# An antibody Fv against DNA polymerase V

The target is a sequence from DNA polymerase V of Enterobacterales, possibly a single domain. The site combines an arginine-rich stretch of strands and a turn with neighboring loops carrying methionine, asparagine and tyrosine side chains.

Target: MPRDYEIKGAFLQAISRDGRGRQVVTTGTFQRNLEAVNHIWTLQQCNQWIRREQNMFRELVTDGGENRTYALMNMGYVR

Starting Fv: VH: QVQLQQSRAELARPGASVKMSCKASGYTFAGYEMQWVKQRPGQALEWIGYILPYNSETKNNQKFKDKATLTADKSSSTAYMQLSSLTSDDSAVYYCARNGPGDDYWGQGTTLTVSS VL: DIVLTQSPAILSVTPGDSVSLSCRASQSVGDILHWYQQRSHESPRLLITYASTLQSGIPSRFSGNGSGTDFTLNINSVETEDFGMYFCQQGSSDPVTFGGGTKLEIK

Modelled complex:
Amino acid sequence: MPRDYEIKGAFLQAISRDGRGRQVVTTGTFQRNLEAVNHIWTLQQCNQWIRREQNMFRELVTDGGENRTYALMNMGYVR
Amino acid sequence: QVQLQQSRAELARPGASVKMSCKASGYTFAGYEMQWVKQRPGQALEWIGYILPYNSETKNNQKFKDKATLTADKSSSTAYMQLSSLTSDDSAVYYCARNGPGDDYWGQGTTLTVSS
Amino acid sequence: DIVLTQSPAILSVTPGDSVSLSCRASQSVGDILHWYQQRSHESPRLLITYASTLQSGIPSRFSGNGSGTDFTLNINSVETEDFGMYFCQQGSSDPVTFGGGTKLEIK
């Protein structure tokens, strides 16, 4: 709705590059960017939003915590 | 070792439908999106879309939303693409691909010829 | 749709030559531009991601550069196995699109 651009903006600003050059986002960085624009979400809420709204990003294998890492598919785009 | 084995070449008439397959081995089929790509002779690749076999979630290029239907069978580790209402423009090689971050694997392609 | 225009369409060279292939986007794609090789009668093969990141198993004679709208694939000292088609692909906007390709052929 009116604030959707802030949430997407927080996600886009969380995109960084890993050692293989991939576009990656961690849940923790997304959460911190949301806090900066007055959206106070849990890590779980952040993960739910990413899976729903940025489904071209694939979760990489991690230690199973809620601070997850996602990477963009090569035949994919940021939504 | 990852392998994607696609079904044999198809010959079809205009107006018909065809369903081609892509059998995966060497990895956990359900966990990776399967991409589909069209290539007409001497032309660019066109992205058709993908399916995630785990939950059958799909995303299609809008251009192909009424042309291509993507399905998957987890028990046989096989992805399928059905093309409907065939025309000569559908004559092409079709590839399946597992396009994960940082790597890629491609099937050998399935040639479709549509002729009257 | 973002149109990727590749030039030249055909590039004729002798093994040992160094070449550059161009890909130009109709609007900025940042650096979300990937390069594929396709040899005759083969499936595509990923060479470079994100304009400049060489993929594992790809010879170091391949390199890429560019951002925004103008991208280049470089091949230093072409080898006989390098002849074939080269495509760029953008991952910036829906839908994913590919360039029309450059055919690298023996002179």

All structures and outcomes here are model predictions, and none comes from an experiment. Numbering is sequential along each chain, with no antibody scheme applied. Binder residues are marked heavy-chain or light-chain, and unmarked residues belong to the target. Each variant is built on, and compared with, the best design so far, called the reference.

## Arg58 and the Met75 loop

Incorporating heavy-chain Y32F is predicted not to alter affinity. Phenylalanine lies against Arg58 just as the tyrosine of CDR-H1 does, so the hydroxyl appears to add little. The starting design remains the reference.

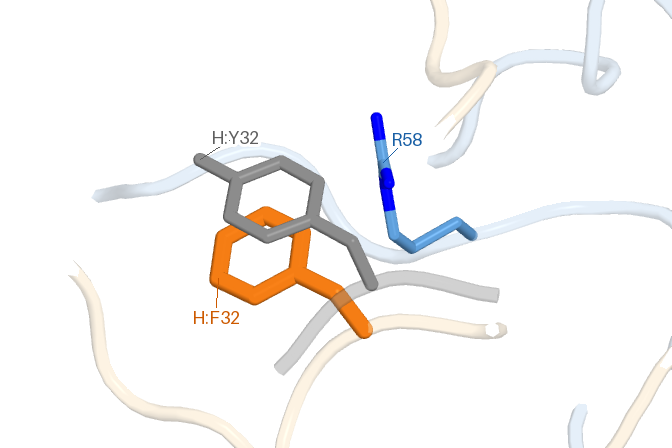
Heavy-chain Y32F beside Arg58, with the old side chain gray, the new one orange and target residues blue. Here and below, any dashes link polar atoms that lie close in one sampled model; the text counts only contacts that most of the models share.

With light-chain V96Q, predicted binding is greatly diminished. The CDR-L3 valine rests on Met75 and Gly76, and with glutamine no reliable complex emerges. A longer, polar side chain probably fits poorly in the largely hydrophobic pocket that the two chains form around Met75.

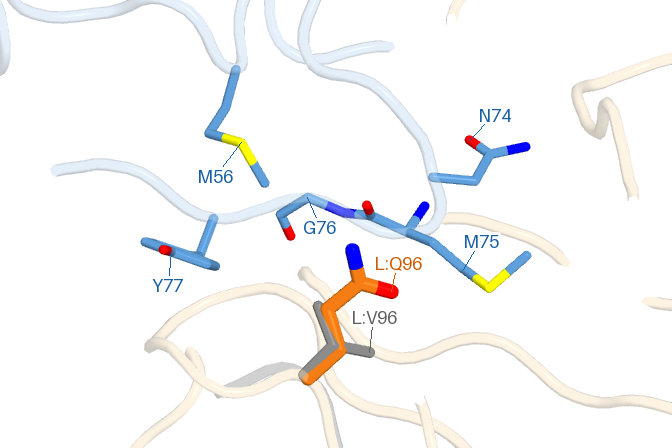
Light-chain V96Q laid onto the reference pose, near Asn74, Met75 and Gly76.

Heavy-chain N99G is neutral for predicted binding. The CDR-H3 asparagine touches Asn74 and Met75 and hydrogen-bonds to the Met75 backbone, whereas glycine only grazes Met73 and Asn74. A new hydrogen bond from the backbone of heavy-chain Gly102 to Asn74 may compensate. The reference is unchanged.

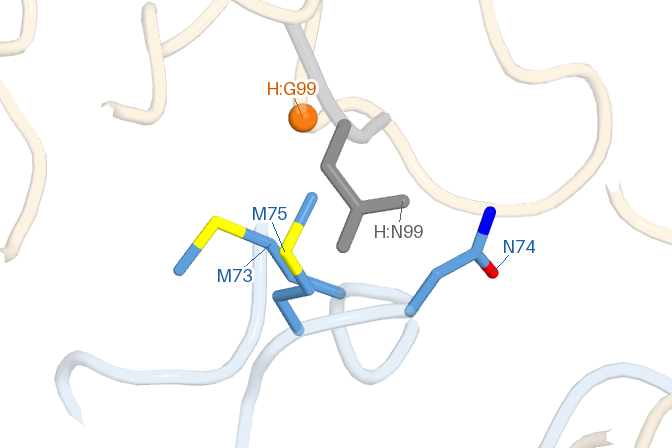
Heavy-chain N99G with Met73, Asn74 and Met75.

Given heavy-chain E33A/N99D and light-chain T53N, the variant is expected to far surpass the reference in binding. Heavy-chain Ala33 gives up the glutamate's salt bridge to Arg58 but still touches Met73. Heavy-chain Asp99 sits against Met73 through Met75, hydrogen-bonds to the backbones of Asn74 and Met75, and reaches Arg58 through its own backbone. Light-chain Asn53 bonds to the Arg20 backbone, which threonine only brushes.

Elsewhere, light-chain Tyr50 gains a hydrogen bond to Gln23, and light-chain His34 loses one to Asn74. This variant alone cannot apportion the credit among its mutations. All three carry forward into the new reference.

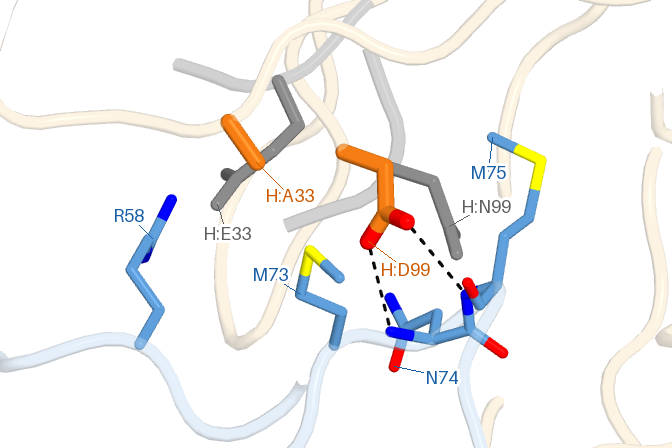
Heavy-chain E33A/N99D with Arg58, Met73, Asn74 and Met75.

Relative to this reference, heavy-chain D99N seems to disfavor complex formation. Asparagine keeps hydrogen bonds to the Asn74 and Met75 backbones but loses the contacts with Arg58 and Met73. This single reversion shows that aspartate contributes in the present background, plausibly because a carboxylate is a strong hydrogen-bond acceptor and suits the basic surroundings.

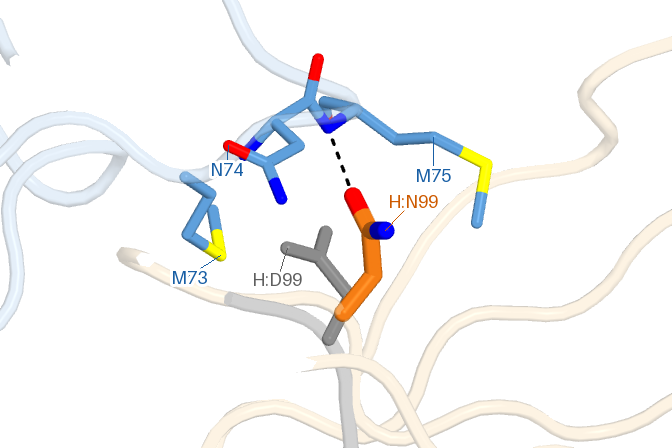
Heavy-chain D99N beside Met73, Asn74 and Met75.

Incorporating heavy-chain D99S is predicted to reduce affinity. Serine also bonds to both backbone positions, but packs only against Met75. Nearby contacts rearrange: heavy-chain Gly102 and Asp104 gain bonds to Asn74, while heavy-chain Trp47 loses touch with Met75. A small neutral group apparently cannot replace the carboxylate.

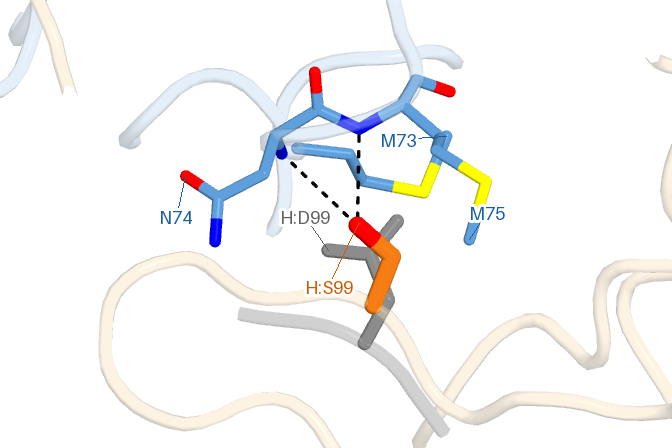
Heavy-chain D99S with Met73, Asn74 and Met75.

With heavy-chain D99Y, modelled binding is sharply diminished. The variant has no dependable pose, so its contacts cannot be read. An aromatic ring is probably too large for the space aspartate occupies against the loop.

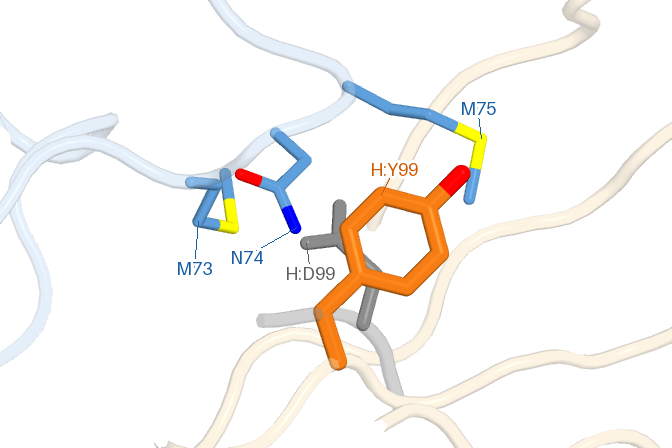
Heavy-chain D99Y placed on the reference pose, next to Met73, Asn74 and Met75.

Heavy-chain G31E/D99H with light-chain I32N is strongly unfavorable for predicted binding. In the reference, heavy-chain Gly31 only skims Arg58, and light-chain Ile32 skims Arg17 and Gln23. The variant yields no trustworthy complex. Replacing heavy-chain Asp99 with a ring is a likely cause, given the tyrosine result, but the other two mutations cannot be excluded.

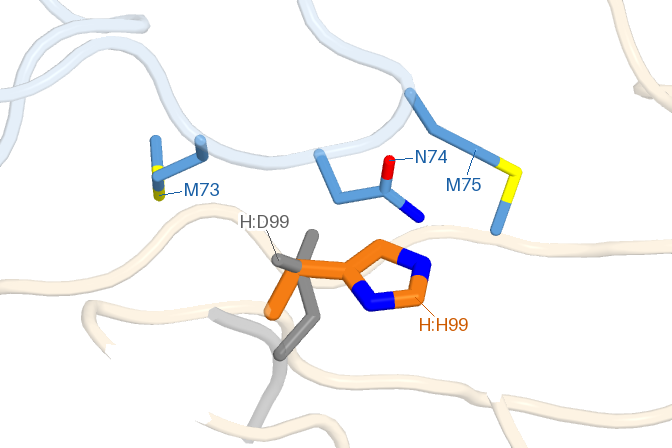
Heavy-chain D99H near Met73, Asn74 and Met75.

## The flanks near Met56, Arg17 and Tyr77

Given heavy-chain Y50R, the variant is expected to fall short of the reference in binding. The CDR-H2 tyrosine hydrogen-bonds to Asn55 and lies across Met56 and Met73. Arginine keeps a bond to Asn55, but loses both methionine contacts and brings positive charge close to Arg79. Lost packing and repulsion may both contribute.

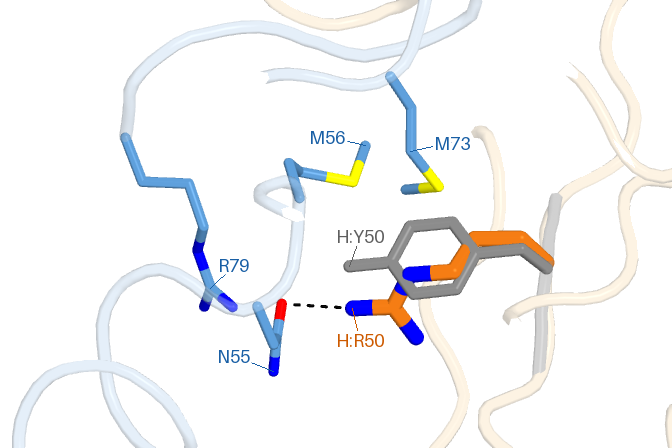
Heavy-chain Y50R among Asn55, Met56, Met73 and Arg79.

Relative to the reference, light-chain Y50R seems to strongly disfavor complex formation. This CDR-L2 tyrosine covers Arg17, Gly21, Arg22 and Gln23, and hydrogen-bonds to Gln23. Arginine packs only on the first two, bonds to the Gly21 backbone and puts like charge beside Arg17. The bond from light-chain Asn53 to Arg20 also disappears.

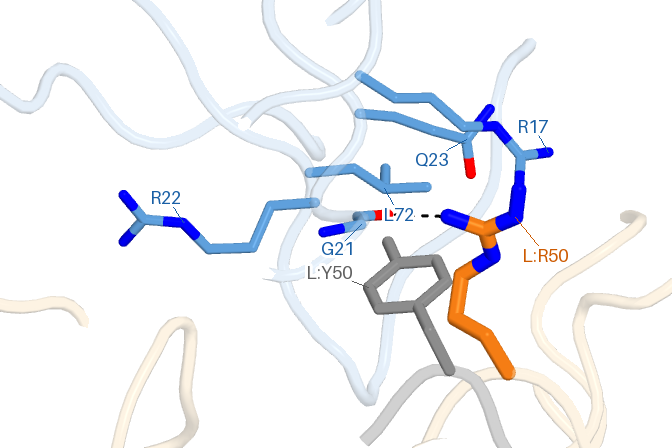
Light-chain Y50R with Arg17, Gly21, Arg22 and Gln23.

Incorporating light-chain S93Y is predicted to reduce affinity. The CDR-L3 serine scarcely meets Tyr77, while tyrosine reaches out to pack against Arg79. However, heavy-chain Tyr50 loses its hydrogen bond to Asn55, and light-chain Tyr50 its bond to Gln23. The added bulk may shift the whole Fv, at a cost that outweighs the new contact.

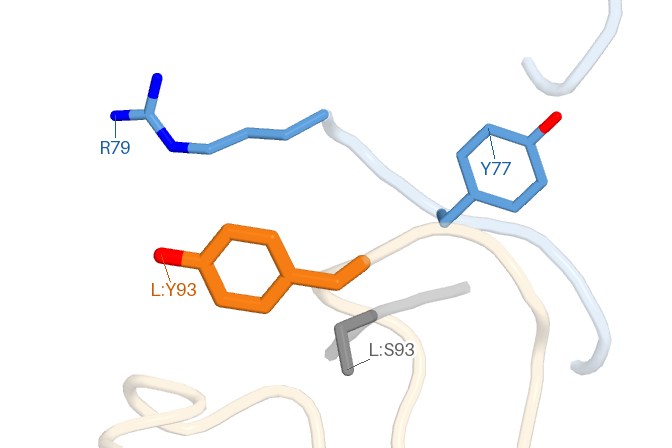
Light-chain S93Y beside Tyr77 and Arg79.

With light-chain Y50D, computed binding is greatly diminished. Aspartate forms a salt bridge to Arg17 but abandons Gly21 through Gln23, and light-chain Asn53 again loses its bond to Arg20. Since either charge fares badly here, the tyrosine's broad coverage probably matters more than pairing with one arginine.

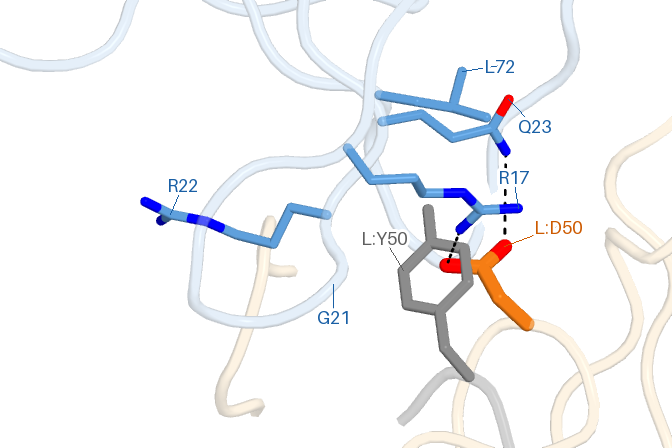
Light-chain Y50D with Arg17, Gly21, Arg22 and Gln23.

Heavy-chain Y50K is strongly unfavorable for predicted binding. No credible pose remains. Like arginine, lysine presumably covers the methionines poorly and adds unwelcome charge near Arg79, although the contacts do not explain why its penalty is larger.

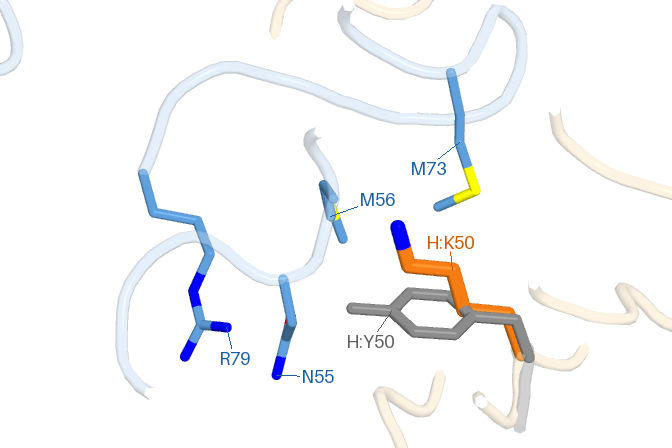
Heavy-chain Y50K overlaid on the reference pose, with Asn55, Met56, Met73 and Arg79.

Given light-chain D31E/T49I/Y50F, the variant is expected to fall far short of the reference in binding. Light-chain Glu31 preserves the salt bridge to Arg17, and light-chain Ile49, like the threonine, makes only glancing contact. Light-chain Phe50 cannot hydrogen-bond to Gln23, and it leaves Arg17 and Gly21 while picking up Leu72. The bond between light-chain Asn53 and Arg20 is lost too. The missing hydroxyl may be responsible, but no variant isolates it.

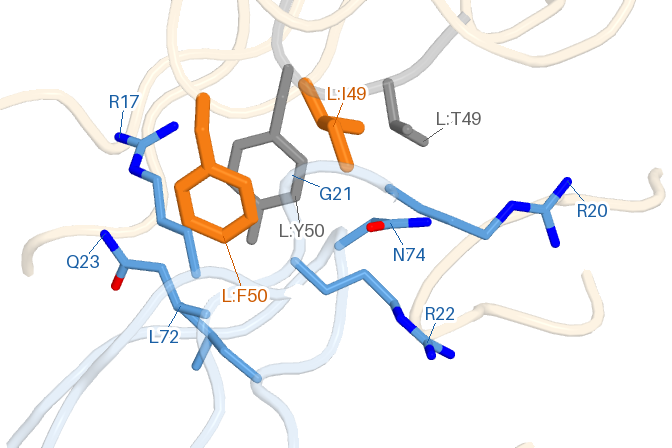
Light-chain T49I/Y50F with Arg17, Arg20 through Gln23, Leu72 and Asn74.

## The heavy-chain rim near Arg79 and Arg58

Relative to the reference, heavy-chain K59N seems to favor complex formation. The CDR-H2 lysine rests on Met56 and hydrogen-bonds to Tyr77, whereas asparagine only grazes these residues and Arg79. The contacts therefore do not account for the gain. Removing a positive charge may, since the lysine lies close to Arg79 in the starting design. This variant becomes the reference.

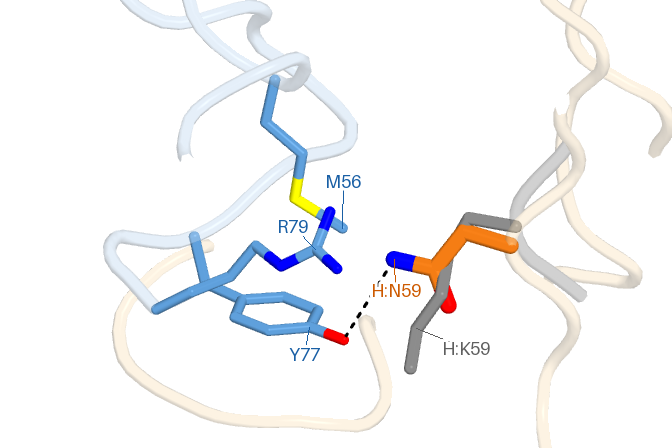
Heavy-chain K59N near Met56, Tyr77 and Arg79.

Incorporating heavy-chain Y32E is predicted to boost affinity. Glutamate makes only slight contact with Arg58, against which the tyrosine packs, and forms no salt bridge. The backbone of heavy-chain Gly31 gains a hydrogen bond to Arg58, while heavy-chain Ala33 loses contact with Met73. As phenylalanine is neutral here, the gain may come from longer-range attraction or a small adjustment of the loop. The mutation is kept.

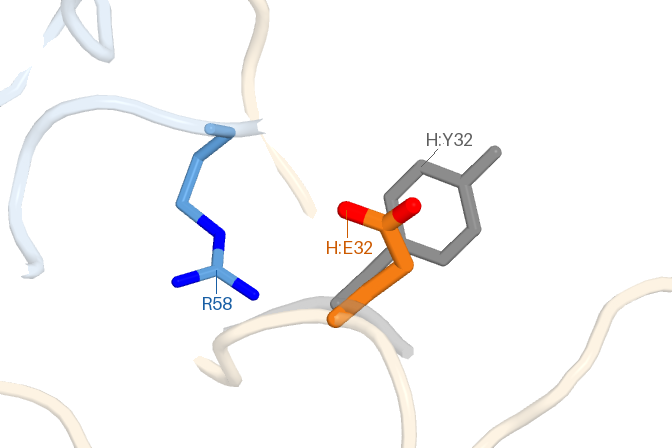
Heavy-chain Y32E beside Arg58.

## What the target wants

The best design carries heavy-chain Y32E/E33A/K59N/N99D and light-chain T53N. It is predicted to bind far better than the starting Fv, with a confidently modelled interface.

Final Fv: VH: QVQLQQSRAELARPGASVKMSCKASGYTFAGEAMQWVKQRPGQALEWIGYILPYNSETNNNQKFKDKATLTADKSSSTAYMQLSSLTSDDSAVYYCARDGPGDDYWGQGTTLTVSS VL: DIVLTQSPAILSVTPGDSVSLSCRASQSVGDILHWYQQRSHESPRLLITYASNLQSGIPSRFSGNGSGTDFTLNINSVETEDFGMYFCQQGSSDPVTFGGGTKLEIK

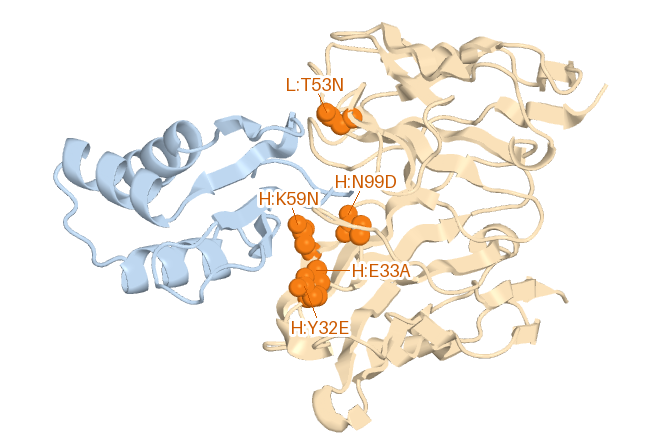
The final complex, with the target pale blue, the binder pale orange and the side chains that differ from the start as orange spheres.

The predictions favor enclosing Met75 between the two chains, in a pocket lined by heavy-chain Val37, Trp47 and Trp106 and light-chain Val96 and Phe98. Heavy-chain Gln35 and Asp99 and light-chain Gln89 hydrogen-bond to the backbone of that loop. Aspartate is the preferred residue among those tried at heavy-chain 99, and compact, nonpolar valine is preferred over glutamine at light-chain 96.

On the flanks, the predictions favor tyrosine at position 50 of both chains, each combining broad packing with a hydrogen bond. The heavy-chain ring covers Met56 and Met73, and the light-chain ring covers Arg17 and Gly21 through Gln23. Light-chain Asp31, Asn53 and Asp94 supply polar contacts to Arg17, Arg20 and Tyr77, though none is tested alone.

At the rim, this basic surface appears to prefer acidic or neutral side chains, such as heavy-chain Glu32 and Asn59. The changes to avoid are added positive charge near Arg17 or Arg79, bulky rings at heavy-chain 99 or light-chain 93, a long polar side chain at light-chain 96, and trading a broadly packed tyrosine for a single salt bridge.